# Side chains at the interface of a minibinder and a zinc-ribbon protein

## The starting design

The starting design is a 74-residue minibinder that lays a helix and several strands against a zinc-ribbon domain-containing protein from the Rhizobium/Agrobacterium group. The structures, and every verdict on whether binding rises, falls or holds, are computed rather than measured.

Target sequence: MNDELPKWTDKIPWLSYHKGEIACFWCPKCRKAKNYNVDSMLEVLGDISIRSLPDIVAKGAGCPDHAKTGWDRCKMEPAYDAFVKLEWSPEVKIPKGYFELGDTTIDRISEWQILHAVCRCGALRYVNKQQLLQKYGVGARTKDLERRLKCRRCKKRGLAVFIFMSEKR

Starting binder sequence: MREYIERVRAYFQARDREIIITRAYRAGDYITFDVVIRGPAGVVFDDEPEREPIPVTASVRLAGGPDDVQVRAR

Folding the sequences together gives this model.
């Protein structure tokens, strides 16, 4: 089928060619999933072949079969759409229809403000206000809570902010 | 292919789920994806517990609209 994505084994093998990308991995045997920032992997591992990554990731993820060979070997491999270039911005880009929340306390967030968080890489998530109240209390400041945010997509901390959209009447 | 991947990602994003797409197959009027559901989408708190990955399949009808996604356990 000519519209399929390239297999990861057909991609350029040197890790440095994948700067700015996220490498996503899954093993159906041990049921472990991991995302890695390629820039971070490059700093730690050097410019190795991406074909070496499954074994390294399996060991790091704690797959019990990481050292086995043959039929018993770990089945860790990159996702179908792995090595995806992330759109990254030095400033957070507020999606259309959203507004930056600013520095306030959780209890001052209005019922019509539907809370979200967005990372500089564009990852967006709904945030449940009641869960924040339960976990951090009514007086917690949103700017302090932003320091507790991390992004599972780009694996970076401190690059996300709270935003909101307005609930329609 | 990429348009269908984006439909599946949008479907799970609307339900507060992050996913990994592991395989894709075309079968007649559908494209079926092997998908691993991870916990909440994208941005999490540093003390938020990690959820067990859940493997599912997600099928998209070629002629269907953006919400025409069928999810099944695997």
């Amino acid at each position: 089928m000519n519209d399929e994505l390239p297999k990861w084994t057909d991609k350029i093998p040197w890790l440095s060619y994948h700067k700015g990308e996220i490498a996503c991995f899954w093993c159906p045997k041990c049921r472990k999933a991991k995302n890695y920032n390629v820039d971070s992997m490059l700093e730690v591992l050097g410019d190795i072949s991406i074909r070496s990554l499954p074994d390294i990731v399996a060991k790091g993820a704690g797959c019990p079969d990481h050292a086995k060979t043959g039929w018993d070997r770990c089945k860790m491999e990159p996702a179908y759409d792995a090595f995806v270039k992330l759109e990254w911005s030095p400033e957070v880009k507020i999606p259309k229809g959203y507004f930056e929340l600013g520095d306030t306390t959780i209890d001052r967030i209005s019922e019509w403000q539907i809370l979200h968080a967005v990372c500089r890489c564009g990852a967006l998530r709904y945030v449940n206000k009641q869960q924040l109240l339960q976990k951090y209390g009514v007086g917690a400041r949103t700017k302090d809570l932003e320091r507790r945010l991390k992004c599972r997509r780009c694996k970076k901390r401190g690059l996300a902010v709270f935003i909101f959209m307005s609930e329609k009447r | 292919m990429r348009e269908y991947i984006e439909r599946v990602r949008a479907y799970f994003q609307a339900r507060d789920r992050e996913i990994i797409i592991t395989r894709a197959y075309r079968a007649g009027d559908y494209i079926t994806f092997d998908v691993v559901i991870r916990g909440p989408a994208g941005v999490v708190f540093d003390d938020e517990p990690e959820r067990e990955p859940i493997p599912v399949t997600a099928s998209v009808r070629l002629a269907g609209g953006p919400d025409d996604v069928q999810v099944r356990a695997r």

The binder's third strand and its flanking loops form backbone hydrogen bonds with target Arg148, Lys150 and Arg152, while binder Val43 and Phe45 settle among largely hydrophobic side chains. Nearby, binder Asp16, Asp46, Asp47 and Glu48 pair with positive target residues. In a second patch, the binder's first strand and helix meet target Trp26, Tyr80 and Asp81.

Each variant is compared with the working design, the best one so far. Residues belong to the binder unless labelled as the target's.

## Arg2Val and Phe45Trp

Arg2Val with Phe45Trp is predicted to be tolerated, and the working design stays as it is. Helix position 2 makes no steady contact with either side chain. On the third strand, Trp45 keeps the phenylalanine's contacts with target Leu132, Arg148, Leu149 and Phe162 but loses target Tyr136. The patch seems to accept a larger ring without rewarding it.

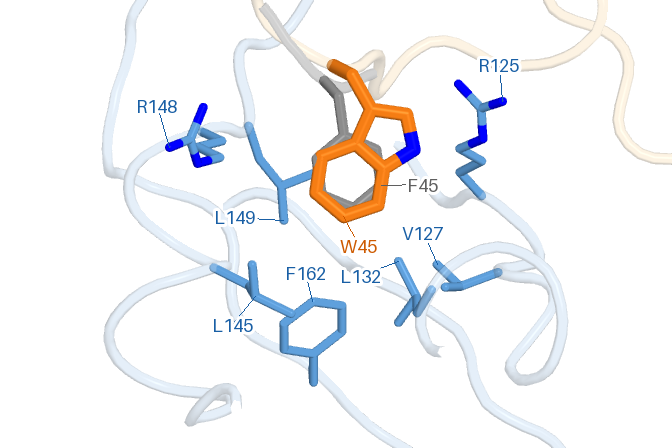
Phe45Trp, with the old side chain gray, the new one orange, and target residues including Leu132, Arg148 and Phe162 blue. Only one of the repeated predictions is pictured each time, with dashes for its possible hydrogen bonds; a bond that most other predictions lack is treated as absent in the text.

## Ile5Asn and Gly42Asp

Computed binding goes down with Ile5Asn and Gly42Asp, so neither is kept. Helix residue Ile5 rests against target Tyr80, and loop residue Gly42 bonds to the backbone of target Arg152. The variant cannot be placed reliably. Losing a hydrophobic contact or glycine's backbone freedom could each be responsible.

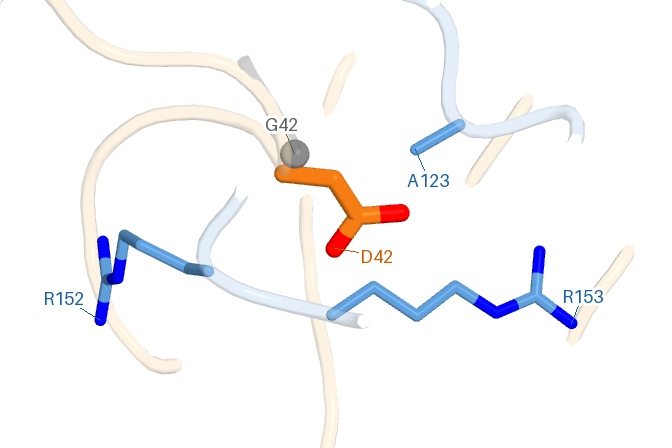
Gly42Asp beside target Ala123, Arg152 and Arg153.

## Arg9Tyr and Ala24Trp

Arg9Tyr and Ala24Trp together are predicted to weaken binding and are dropped. Tyrosine cannot reproduce the salt bridge from helix residue Arg9 to target Asp81, and tryptophan may be too bulky where first-strand Ala24 meets target Tyr80. Both are inferences, since the variant's position on the target is uncertain.

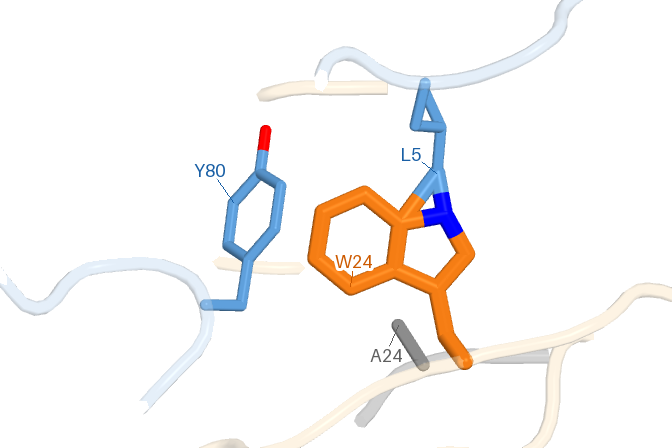
Ala24Trp with target Leu5 and Tyr80.

## Ala41Ser and Val43Ile

With Ala41Ser and Val43Ile, computed binding holds level, and neither is adopted. Loop residue Ala41 only grazes the target, whereas serine hydrogen-bonds to the backbone of target Leu124. Ile43 retains valine's neighbours, including target Val118 and Leu149, and extends its packing to target Ala123, Leu124 and Arg125. Other contacts shift, with Asp16 losing its salt bridge to target Arg125, so gains and losses may cancel.

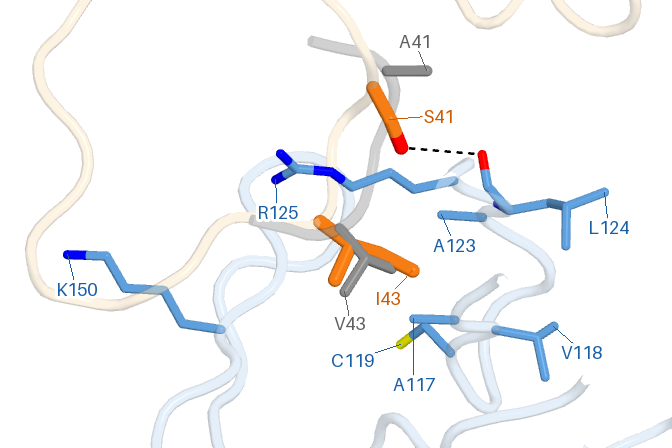
Val43Ile and Ala41Ser among target residues including Val118, Leu124 and Arg125.

## Glu18His and Glu52Asp

Glu18His plus Glu52Asp is predicted to be neutral and is not carried forward. On the first strand, histidine finds a hydrogen bond to target Asn35 where glutamate has no steady partner. Loop position 52 stays unengaged. An added hydrogen bond may be worth little when it replaces bonds to water.

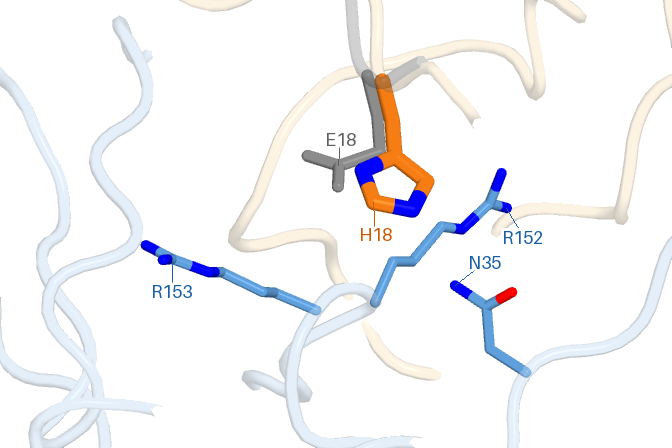
Glu18His near target Asn35, Arg152 and Arg153.

## Val43Ile

Val43Ile alone leaves predicted binding about the same, so valine stays. The larger side chain adds packing against target Ala123 and Arg125, and the backbone hydrogen bond to that arginine survives. Either branched hydrophobic residue appears to suit this third-strand site.

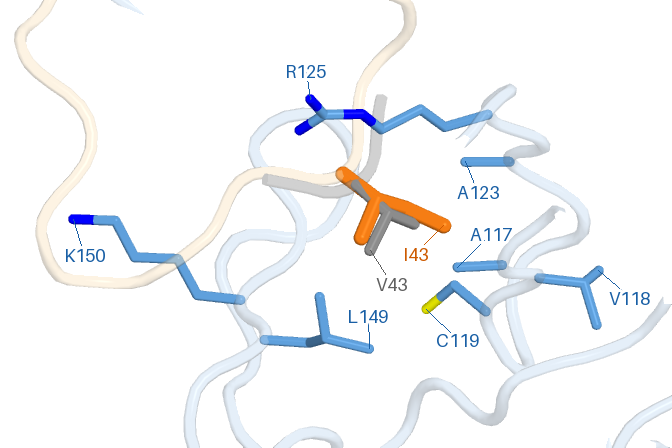
Val43Ile with target residues including Ala117, Cys119, Ala123 and Leu149.

## Glu52Gln

Glu52Gln is tolerated in the prediction, without displacing the working design. Neither the acid nor the amide holds a steady contact from this loop. Together with the aspartate variant, this suggests that its length and charge matter little.

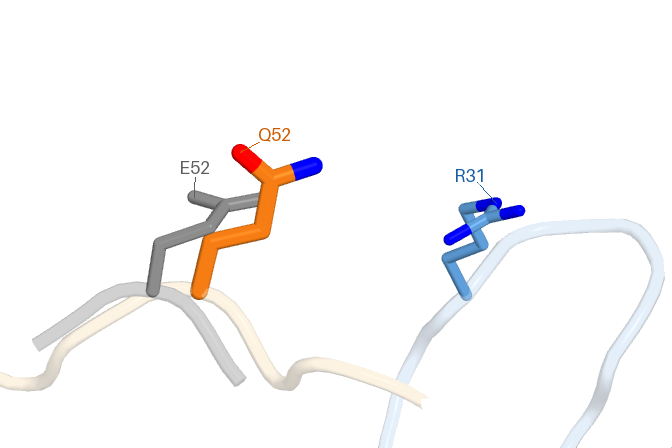
Glu52Gln and target Arg31.

## Ile20Val and Pro55Glu

Ile20Val with Pro55Glu is predicted to strengthen binding, and both enter the working design. On the fourth strand, Pro55 simply lies against target Arg31. Glutamate forms a salt bridge with it and also contacts target Trp26. On the first strand, Ile20 packs against target Ala79, while the smaller valine only brushes target Cys24, Asn35 and Ala79.

That strand also gains backbone hydrogen bonds, from Ile21 to target Asp81 and Thr22 to target Tyr80, and Arg23 pairs with target Glu4. The new charge pairs and a better seated strand are plausible causes, but the substitutions cannot be credited separately.

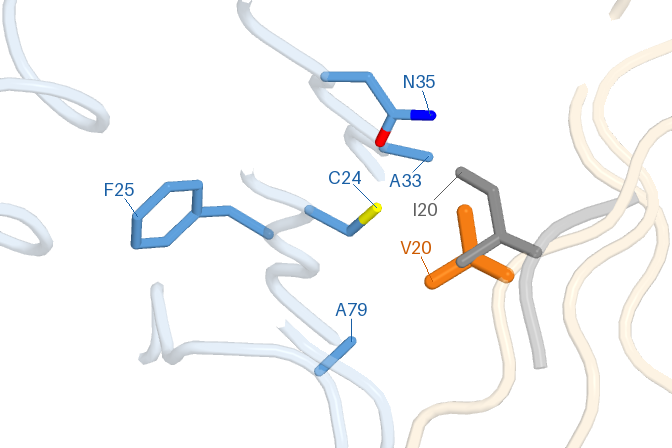
Ile20Val with target Cys24, Phe25, Ala33, Asn35 and Ala79.

## Tyr25Lys and Pro53Val

The variant carrying Tyr25Lys and Pro53Val is less likely to bind, by the model, and is set aside. First-strand Tyr25 lies along target Asn2, Asp3 and Glu4, whereas lysine reaches only the glutamate and forms no salt bridge. Loop residue Val53 preserves proline's contacts with target Trp26 and Arg31. The lost aromatic surface is the likelier cause, though proline's rigidity may also matter.

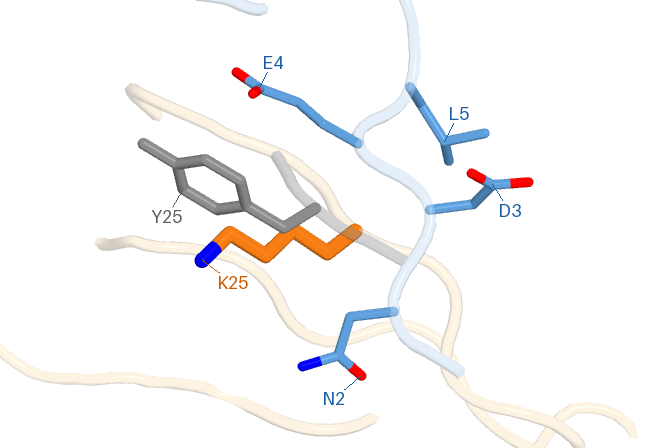
Tyr25Lys alongside target Asn2, Asp3, Glu4 and Leu5.

## Gln13Glu

Computed binding goes up with Gln13Glu, which joins the working design. In the helix, glutamine only skims target Leu124 and Arg153, while glutamate makes a salt bridge with that arginine. The side chains are nearly the same shape and this is the only substitution, so charge complementarity is the probable reason.

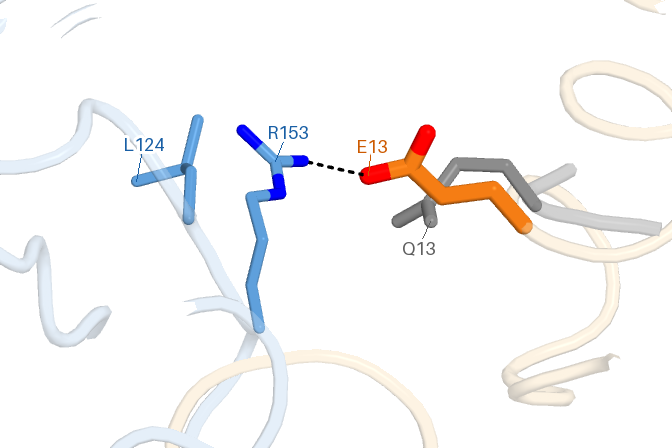
Gln13Glu with target Leu124 and Arg153.

## Glu13Trp and Phe33Lys

Glu13Trp combined with Phe33Lys is predicted to be severely damaging and is discarded. Tryptophan removes the charge that pairs with target Arg153. Second-strand Phe33 has only marginal contact with target Tyr80, but lysine there might disturb the binder's own packing. No dependable bound arrangement emerges to distinguish these explanations.

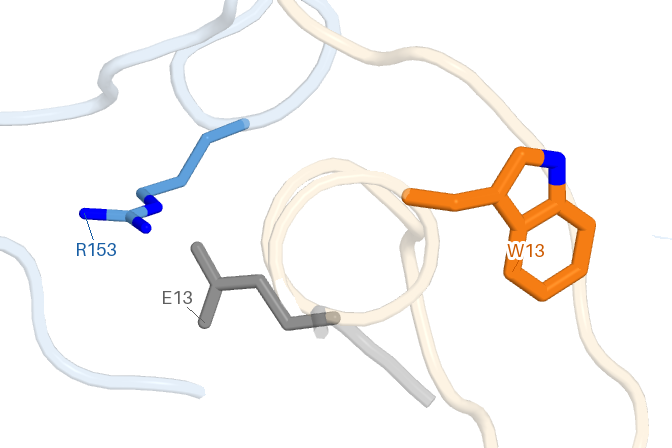
Glu13Trp near target Arg153, with the variant laid onto the earlier design's pose.

## Met1Tyr and Thr22Ile

With Met1Tyr and Thr22Ile, computed binding falls sharply, and neither is kept. Met1 lightly touches target Leu5 and Tyr80, while tyrosine has no steady partner. On the first strand, Ile22 still meets target Trp26 but lacks threonine's backbone hydrogen bond to target Tyr80. Neighbouring Arg23 loses its salt bridges to target Glu4 and Glu77. The strand may sit less well, although these contacts do not fully explain so large a drop.

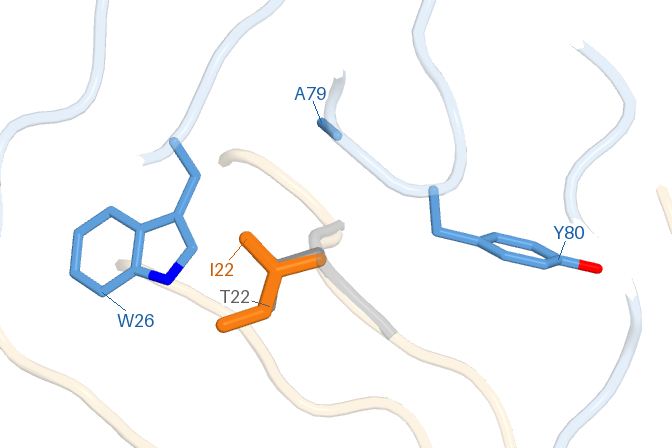
Thr22Ile with target Trp26, Ala79 and Tyr80.

## Asp47Ala

Asp47Ala is predicted to weaken binding, so aspartate remains. This loop residue forms a salt bridge with target Lys135, and alanine makes no steady contact in its place. Contacts also shift along the first strand, but the missing charge pair is the most direct explanation.

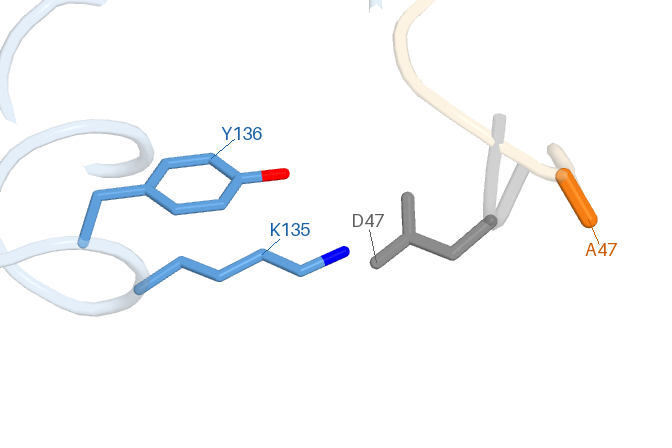
Asp47Ala beside target Lys135 and Tyr136.

## Asp29Glu

Asp29Glu makes no appreciable difference to computed binding and is not adopted. It lengthens a loop side chain while keeping its charge, and neither version engages the target. Arg23 loses its salt bridge to target Glu77, suggesting that this pairing is dispensable.

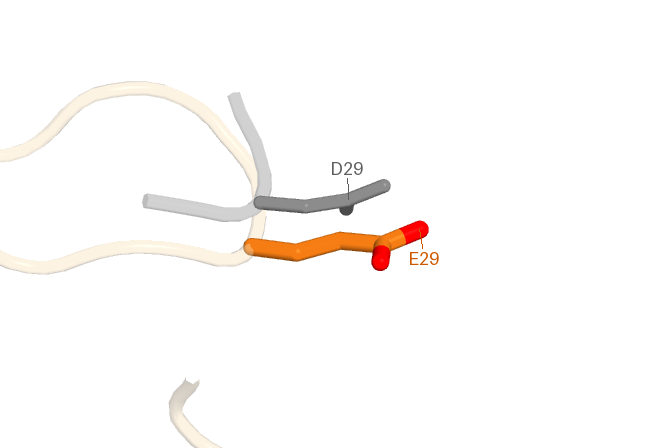
Asp29Glu, with no target residue close enough to draw.

## Glu6Asn and Arg38Ile

Glu6Asn with Arg38Ile is predicted to be advantageous, and both pass into the working design. Helix position 6 has no steady target contact before or after. Second-strand Arg38 touches target Ala33 and Asn35, but holds its positive charge near target Arg152 and Lys155. Isoleucine gives up that packing and that charge while keeping the backbone hydrogen bond to target Arg152.

Glu18 now pairs with target Lys155 and hydrogen-bonds to target Asn35. Relief of repulsion is a reasonable inference, though Arg38Ile is not tested alone. The predicted gain comes despite losing the backbone bond between Thr22 and target Tyr80.

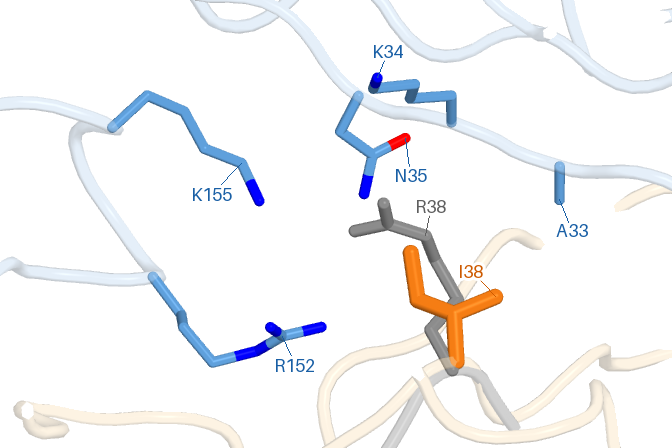
Arg38Ile with target Ala33, Lys34, Asn35, Arg152 and Lys155.

## Asp29Glu again

In the current working design, Asp29Glu again leaves computed binding steady and is not kept. Neither acid finds a lasting partner on the target, consistent with a loop position outside the interface.

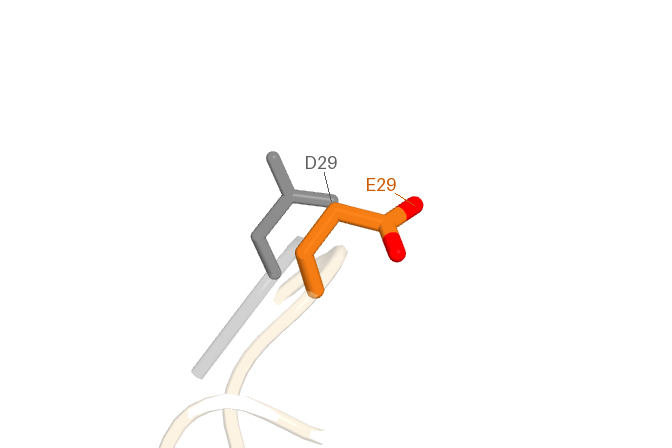
Asp29Glu, shown without target residues because none lies near enough.

## Ala63Asp and Gln70Glu

Ala63Asp and Gln70Glu are predicted to be tolerated, leaving the working design unchanged. Position 63 in a loop and position 70 on the fifth strand make no steady target contact in either form. Extra negative charge seems to offer little without a positive partner in reach.

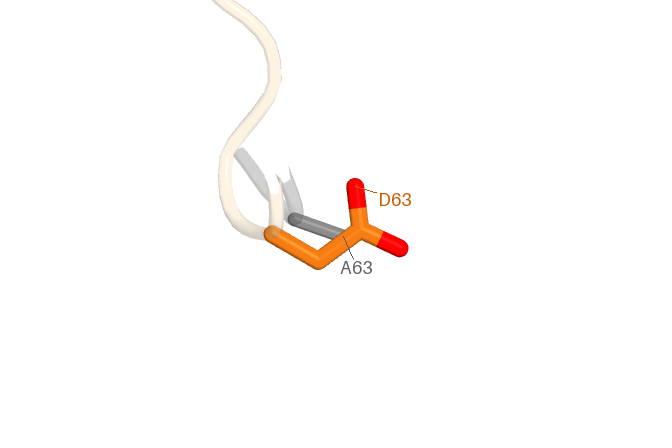
Ala63Asp, with no target residue within drawing distance.

## The final design

The best design overall carries Glu6Asn, Gln13Glu, Ile20Val, Arg38Ile and Pro55Glu. By the model it is far more likely to bind than the starting design, and its interface is predicted with confidence.

Final binder sequence: MREYINRVRAYFEARDREIVITRAYRAGDYITFDVVIIGPAGVVFDDEPEREPIEVTASVRLAGGPDDVQVRAR

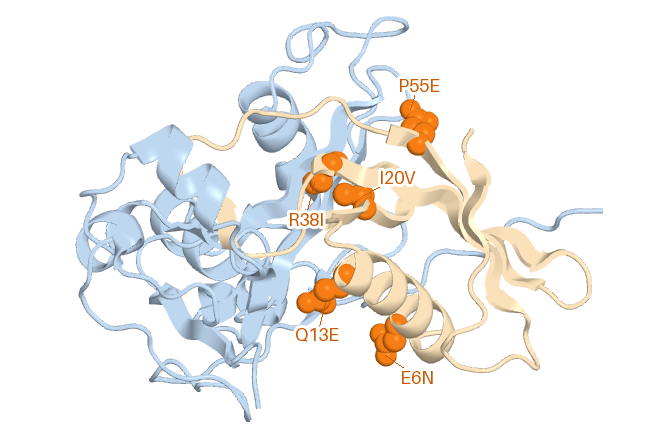
The final complex, with the target pale blue, the binder pale orange, and side chains that differ from the start as orange spheres.

## What this target wants from a binder

The predictions favor a binder that forms backbone hydrogen bonds with the target in both patches. Around the third strand, they support glycine at 42, valine or isoleucine at 43, and an aromatic ring at 45 against target Leu132, Leu149 and Phe162. Enlarging 43 or 45 brings no predicted gain. On the first strand, the favored design has Val20, Ile21, Thr22, a small Ala24 beside target Tyr80, and Tyr25 along the target's N-terminus.

Around this core, the predictions favor acids with specific partners: Glu13 for target Arg153, Asp47 for target Lys135, Glu55 for target Arg31 and Glu18 for target Lys155. Single substitutions support the first two. Arg9 complements target Asp81, and position 38 appears better uncharged than positive.

The predictions argue against removing the acids at 13 and 47 or placing positive charge beside target Arg152 and Lys155. Paired substitutions also cast suspicion on Asn5, Tyr9, Trp24, Lys25, Asp42 and Val53, and especially on Tyr1, Trp13, Ile22 and Lys33, without isolating any of them.